User: The binder covers a patch of the target where helices run into loops, with greasy side chains exposed and acidic ones among them. The target is a DUF2247 family protein from Harryflintia acetispora, and the sequence may be only one of its domains. The binder is an 85-residue minibinder that makes its contacts through two helices. These are the starting sequences.

Target: MKNSLDILVPYKYVASNILLTWPDIKFGIDNKYLCSDDAITHAVEEMEKKHEYNADLEELAMLFKGEEIEPYLSRLASSTSQDANETEKRWLYLLLKWIYDNKFRLYTAPLEMIEIVYADFDYPEAISNLIRYMPSDGANIGENVLFENWKLYLNTNRKLYLPL
Starting binder: SSSSSSSSSSSYSALMRILLRLFAELKEKEDEQEDSDESEEKREEKRAELRKLFRELLRVAKEGSEGAVEEMEEVVEKAEAVVKS

Here is the predicted structure of the unmutated complex.
């Protein structure tokens, strides 16, 4: 997996938009969508919510900026029963939501950014209708239709990942 | 909200949150003072001491002996001193 856009998403944004799992954190760090320090932040938040004793969680929570997060992150991720395809779908959603929420403030070419994410994620069928040069009708698809499809994708997938 | 509202469990939760906040405080101070003249050796000593205290808190909480709450409070006081130093 590549991060061709060098997108770095704030941990708080990610944590507020999906119910994070350790595979999600590991995927984000491995692909540089998150900083390694975000694993430490997540560990602290998990310890504050729960009274469970988990040695890997405890060791991760004790780390300072720049300290080595492995093997704790990998063990936490491997103990969670979320497969790699599900993790990729969750991050595809996060990235498209991040671009959508910031398209007027931070970005000048949001549709081009979607095309790059599409390639980085190995051309997922789920967002093929967001791509300017993927014709069913060719030149008949205007940008407003692409933006409507984008909004629909986000609304449809929101319910899959947030806690009720 | 958990049904386990024993006095020992409630005190552990409160003290753990305080200690985690002290960790966060030290992390912020280190970020603000990254260019300070404070030696790297001194910084590592603070980190090591705070981790030692964190592990001690966890050990005392897991054992649950009589007087555990008082021991945990002493650990938190020591941690506060480390962060302030």
């Amino acid at each position: 997996m590549k991060n061709s856009l060098d997108i770095l998403v704030p941990y708080k944004y990610v944590a507020s938009n999906i119910l994070l799992t350790w595979p999600d954190i590991k995927f984000g760090i491995d692909n540089k969508y998150l900083c390694s320090d975000d694993a430490i932040t997540h560990a602290v938040e998990e310890m504050e919510k729960k009274h469970e004793y988990n040695a890997d969680l405890e060791e991760l929570a004790m780390l300072f900026k720049g300290e080595e997060i492995e093997p704790y992150l990998s063990r936490l991720a491997s103990s969670t029963s979320q497969d790699a395809n599900e993790t990729e779908k969750r991050w595809l959603y996060l990235l498209l939501k991040w671009i959508y929420d910031n398209k007027f403030r931070l970005y000048t070419a949001p549709l081009e950014m979607i095309e790059i994410v599409y390639a980085d994620f190995d051309y997922p069928e789920a967002i093929s209708n967001l791509i300017r040069y993927m014709p069913s009708d060719g030149a008949n698809i205007g940008e407003n239709v692409l933006f409507e499809n984008w909004k629909l994708y986000l609304n449809t997938n929101r319910k899959l990942y947030l806690p009720l | 909200s958990s049904s386990s509202s024993s006095s020992s469990s409630s005190s552990y939760s409160a003290l753990m949150r305080i200690l985690l906040r002290l960790f966060a405080e030290l992390k912020e101070k280190e970020d603000e003072q990254e260019d300070s003249d404070e030696s790297e050796e001194k910084r590592e000593e603070k980190r090591a001491e705070l981790r030692k205290l964190f592990r001690e808190l966890l050990r005392v909480a897991k054992e649950g002996s009589e007087g555990a709450v008082e021991e945990m409070e002493e650990v938190v006081e020591k941690a506060e001193a480390v962060v302030k130093s």

What should I know before asking about individual mutations?

Advisor: The structures, and the verdict on whether each mutation helps or hurts, all come from computation, not from experiment. In the starting model, helix 1 of the binder lies along target residues such as Val44, Met47 and Phe64, while helix 2 reaches Met62 and the acidic Glu58, Glu59 and Glu67. The starting binder is the first working design, and a variant replaces it only by ranking better.

User: Start near the far end of the contact, on helix 2. What does phenylalanine in place of Lys62 do?

Advisor: This variant ranks worse, so Lys62 stays. The lysine rests against the target's Tyr53 and forms a salt bridge with its Glu58. Phenylalanine keeps the tyrosine contact but has no charge to offer the glutamate, which probably accounts for the drop.

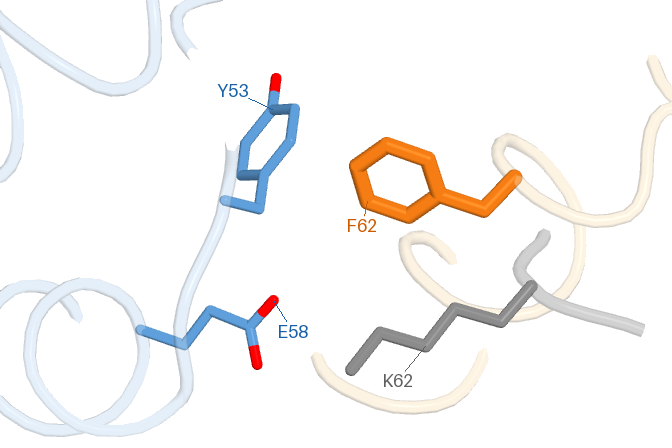
Phenylalanine in place of Lys62, with the old side chain in gray, the new one in orange, and target residues Tyr53 and Glu58 in blue. Throughout, dashed lines are the polar contacts of just the one model drawn; the text follows the consensus of the predictions, so the two can differ.

User: On helix 1, what about glutamine in place of Arg17?

Advisor: It ranks about level with the working design, which is kept. Arg17 hydrogen-bonds to the backbone of the target's Glu48; glutamine only grazes that residue. A separate hydrogen bond, from the binder's Ser13 to the target's His51, disappears too. Neither bond seems to count for much in the prediction.

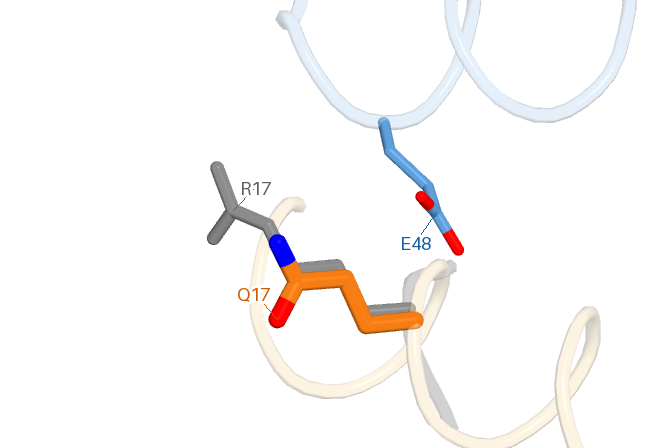
Glutamine in place of Arg17, near target residue Glu48.

User: And asparagine in place of Gln33, in the loop between the helices?

Advisor: The score barely separates the two, and the working design stands. Neither side chain has a lasting contact with the target, and both are polar and uncharged, so a neutral result is unsurprising.

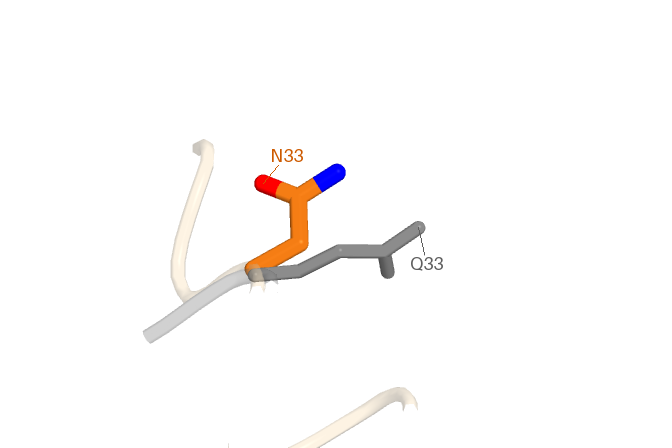
Asparagine in place of Gln33, with no target residue close enough to be drawn.

User: Back on helix 2, how does asparagine in place of Leu58 fare?

Advisor: No real change is predicted, and the mutation is not carried forward. Leucine and asparagine both lie against the target's Glu58. The nearby Lys62 loses its salt bridge with that glutamate, yet the ranking holds. Perhaps the lysine's charge still helps from close by, since the residue itself is intact.

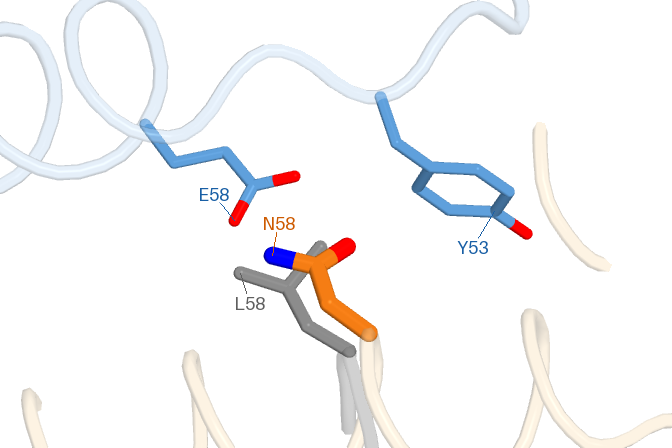
Asparagine in place of Leu58, with target residues Tyr53 and Glu58.

User: What if phenylalanine takes the place of Leu50, also on helix 2?

Advisor: By the score this variant is neither superior nor inferior, so Leu50 remains. Leucine has only a marginal contact with the target's Phe64, and the larger phenylalanine has no lasting one. Small new contacts from Tyr12 to His51 and from Leu58 to Tyr53 on the target make no visible difference. The position probably sits too far out to matter much.

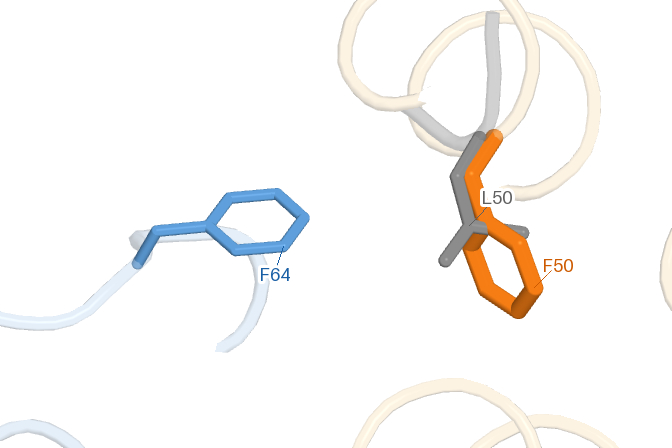
Phenylalanine in place of Leu50, with target residue Phe64.

User: Next, proline in place of Lys27, in helix 1?

Advisor: That mutation is predicted to impair binding, and it is dropped. Lys27 hydrogen-bonds to the backbone of the target's Leu63 and lies along Phe64; proline does neither. Arg17 also gives up its bond to the backbone of Glu48, while Tyr12 gains one to Tyr53. The likely reason is that proline's short, uncharged side chain cannot do the lysine's work, though proline also tends to disturb a helix, and this variant cannot separate the two effects.

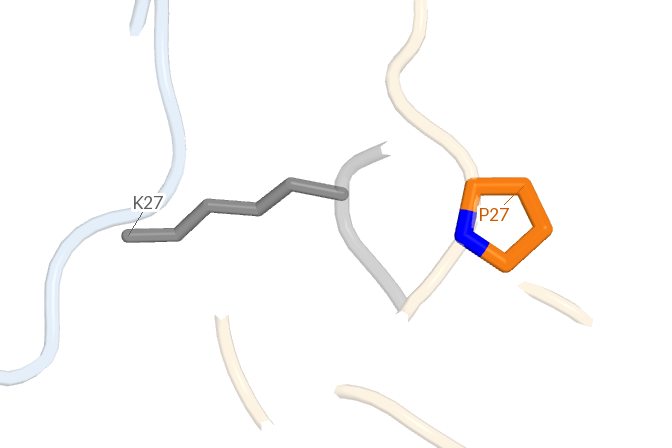
Proline in place of Lys27, with the old binder laid onto the new pose and no target residue close enough to be drawn.

User: Helix 2 has an aromatic residue facing the target's methionines. What does methionine in place of Phe54 do?

Advisor: This variant ranks better and becomes the working design. Phe54 touches the target's Met47 and Met62, whereas methionine keeps only Met62. Around it, Leu58 picks up Tyr53 as Tyr12 lets go of it. The contacts show no obvious gain, so the reason is uncertain; a slimmer, more flexible side chain may simply fit more easily here.

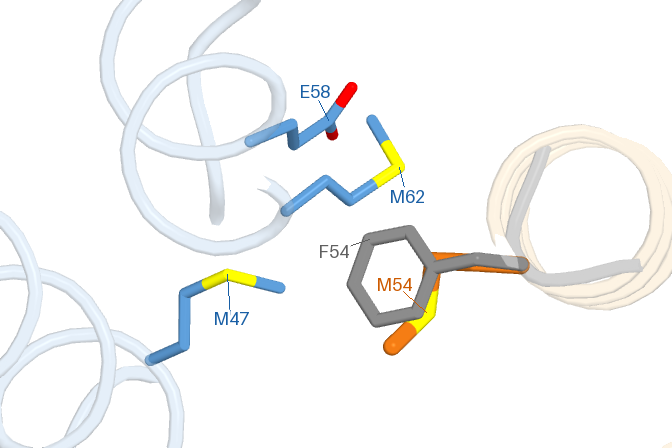
Methionine in place of Phe54, with target residues Met47, Glu58 and Met62.

User: With Met54 in place, what about histidine for Leu58?

Advisor: It is far inferior by the score, and Leu58 stays. Histidine still touches Tyr53 and Glu58 on the target and even adds a hydrogen bond to that glutamate. Elsewhere, however, Arg47 loses its salt bridge with Glu67, and Lys62 loses its own with Glu58. One new polar contact probably does not repay those losses. Asparagine at this position also cost the Lys62 bridge without harm, which makes the Arg47 loss the stronger suspect.

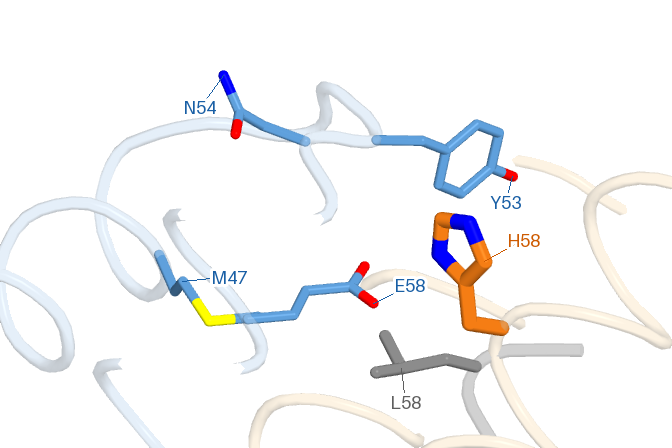
Histidine in place of Leu58, with target residues Met47, Tyr53, Asn54 and Glu58.

User: How does methionine in place of the binder's Ala61 do?

Advisor: Binding is predicted to improve, and the mutation joins Met54 in the working design. The alanine, on helix 2, has no lasting contact with the target. Methionine reaches Tyr53 and lies against it, so the gain plausibly comes from extra greasy surface meeting an aromatic ring.

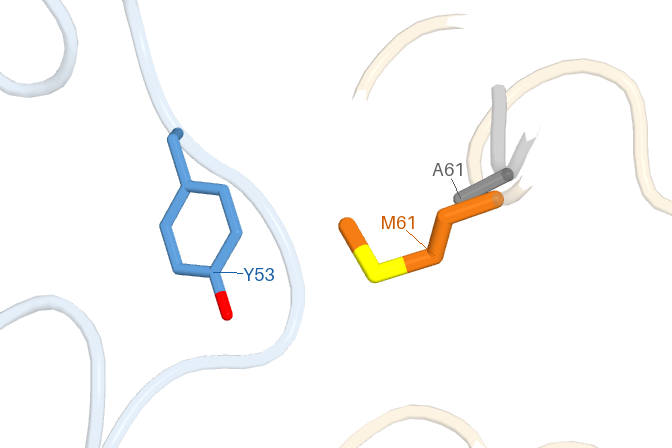
Methionine in place of the binder's Ala61, with target residue Tyr53.

User: What about isoleucine in place of Arg47?

Advisor: The variant ranks far worse and is set aside. Arg47 lies against the target's Phe64 and forms a salt bridge with Glu67. Isoleucine keeps the first contact and loses the second, which suggests that the positive charge is what this spot needs.

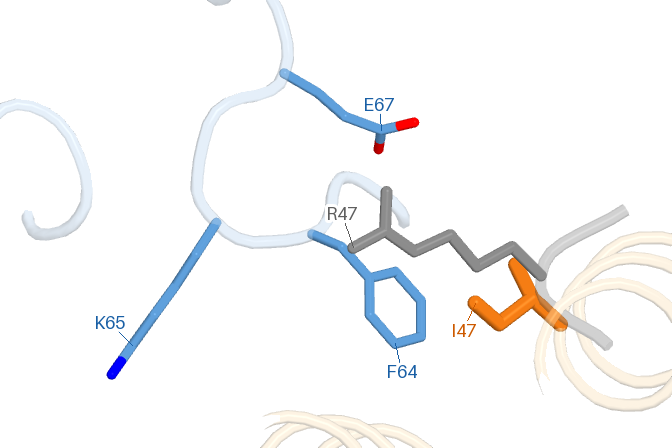
Isoleucine in place of Arg47, with target residues Phe64, Lys65 and Glu67.

User: Near the start of helix 1, does alanine in place of Ser13 change anything?

Advisor: Hardly: the two designs rank about the same, and Ser13 is retained. Serine hydrogen-bonds to the target's His51, and alanine has no lasting contact at all. That bond, then, appears to add little to predicted binding.

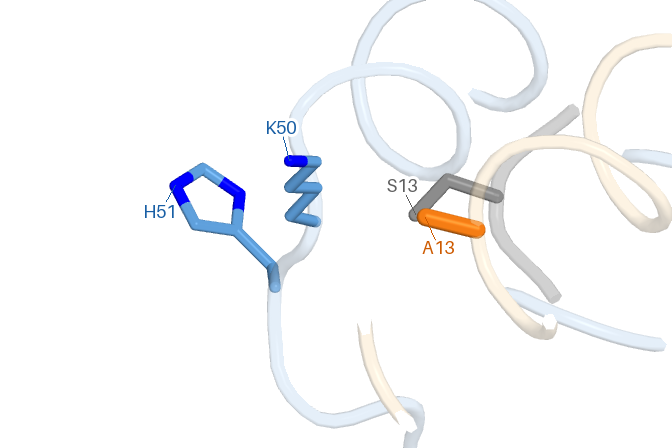
Alanine in place of Ser13, with target residues Lys50 and His51.

User: And leucine in place of Met16?

Advisor: Predicted binding is essentially unchanged, so Met16 stays. Either side chain rests on the target's Met47, as expected from two greasy residues of similar size. Leu58 gains a contact with Met47 while Met61 loses Tyr53, with no clear net effect.

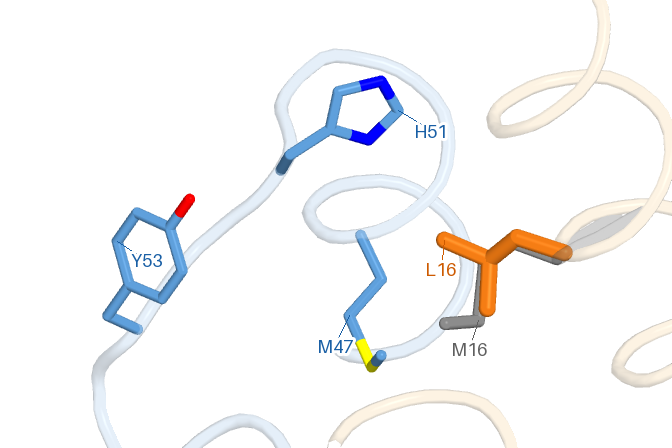
Leucine in place of Met16, with target residues Met47, His51 and Tyr53.

User: Arg17 again, this time with asparagine in its place?

Advisor: Once more the ranking hardly moves, and the arginine is kept. Asparagine is shorter and comes only marginally near the target's Glu48, giving up the hydrogen bond to its backbone. Lys27 picks up a bond to the backbone of the target's Ala61. As with glutamine, the arginine looks replaceable.

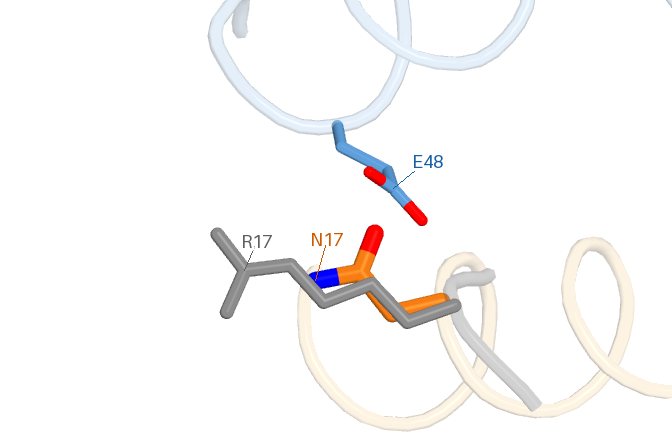
Asparagine in place of Arg17, with target residue Glu48.

User: What happens with lysine in place of Leu20, in the middle of helix 1's contact?

Advisor: This one is far inferior by the score, so Leu20 remains. Leucine sits against Val44, Met47 and Glu48 of the target. Lysine keeps only Val44, and although it gains hydrogen bonds to the backbone of Ala61 and Leu63, the whole binder settles differently. Met61 and Leu58 both lose Tyr53. A charged side chain is probably a poor match for this greasy spot.

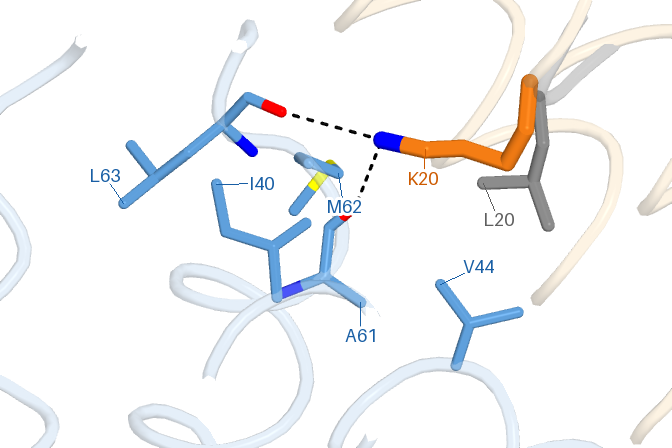
Lysine in place of Leu20, with the old binder laid onto the new pose and target residues Ile40, Val44, Ala61, Met62 and Leu63.

User: On helix 2, what about alanine in place of Arg51?

Advisor: Binding is predicted to be strongly impaired, and the mutation is rejected. Arg51 lies across Met62 and Phe64 of the target, hydrogen-bonds to the backbone of Met62 and forms a salt bridge with Glu67. Alanine is too small and uncharged to replace any of this, and only brushes Met62.

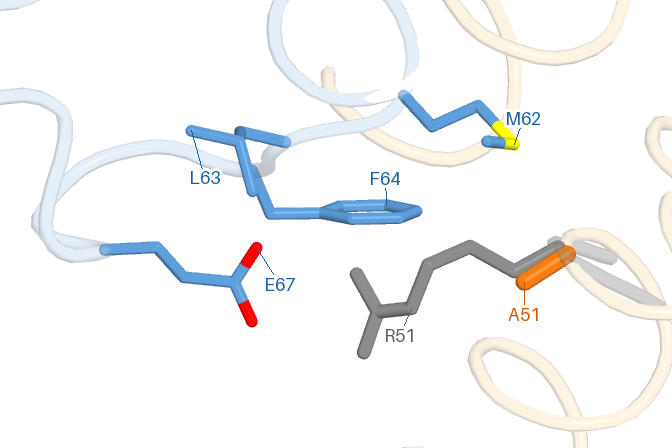
Alanine in place of Arg51, with target residues Met62, Leu63, Phe64 and Glu67.

User: And lysine in place of that same Arg51?

Advisor: Here the variant is superior by the score and becomes the working design. Lysine keeps the salt bridge with Glu67 and the contacts with Met62 and Phe64, losing only the hydrogen bond to the backbone of Met62. A long, positive side chain seems to be what matters, but the contacts do not show why lysine outranks arginine.

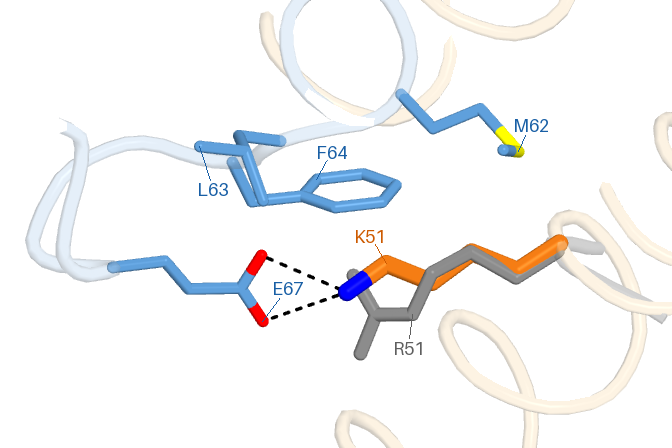
Lysine in place of Arg51, with target residues Met62, Leu63, Phe64 and Glu67.

User: Which design comes out on top overall?

Advisor: The one carrying methionine at 54, methionine at 61 and lysine at 51. It ranks far better than the starting binder, though whether it really binds is unknown.

Final binder: SSSSSSSSSSSYSALMRILLRLFAELKEKEDEQEDSDESEEKREEKRAELKKLMRELLRVMKEGSEGAVEEMEEVVEKAEAVVKS

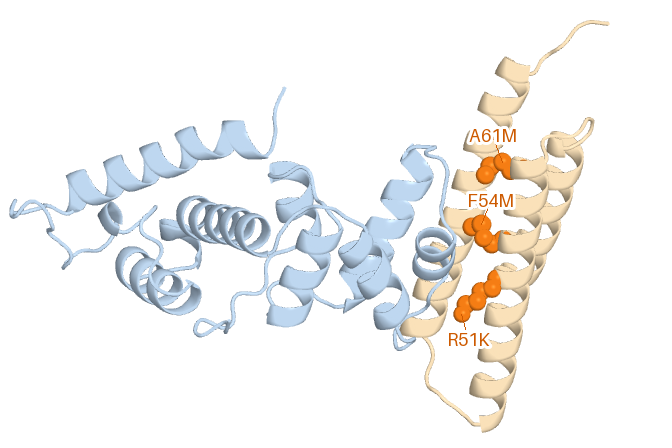
The whole final complex, with the target in pale blue, the binder in pale orange, and the side chains that differ from the start as orange spheres.

User: So what does this target want from a binder?

Advisor: The predictions favor positive charge opposite the target's Glu67: arginine at 47, and a long, positive side chain at 51, with lysine ahead of arginine. Near Glu58, lysine at 62 is preferred to phenylalanine.

Greasy side chains suit the surface between these charges. Leucine belongs at 20, methionine or leucine serves at 16, and methionine is favored over phenylalanine at 54 and over alanine at 61. Position 58 accepts leucine or asparagine but not histidine, though those two replacements were tried on different working designs.

What to avoid is a charge at 20, the loss of positive charge at 47 or 51, and proline at 27. Positions 13, 17, 33 and 50 tolerate the changes tried, so they are freer to vary. Phe23, Leu26, Glu30 and Arg55 also touch the target, but no variant tests them, so how much they matter remains open.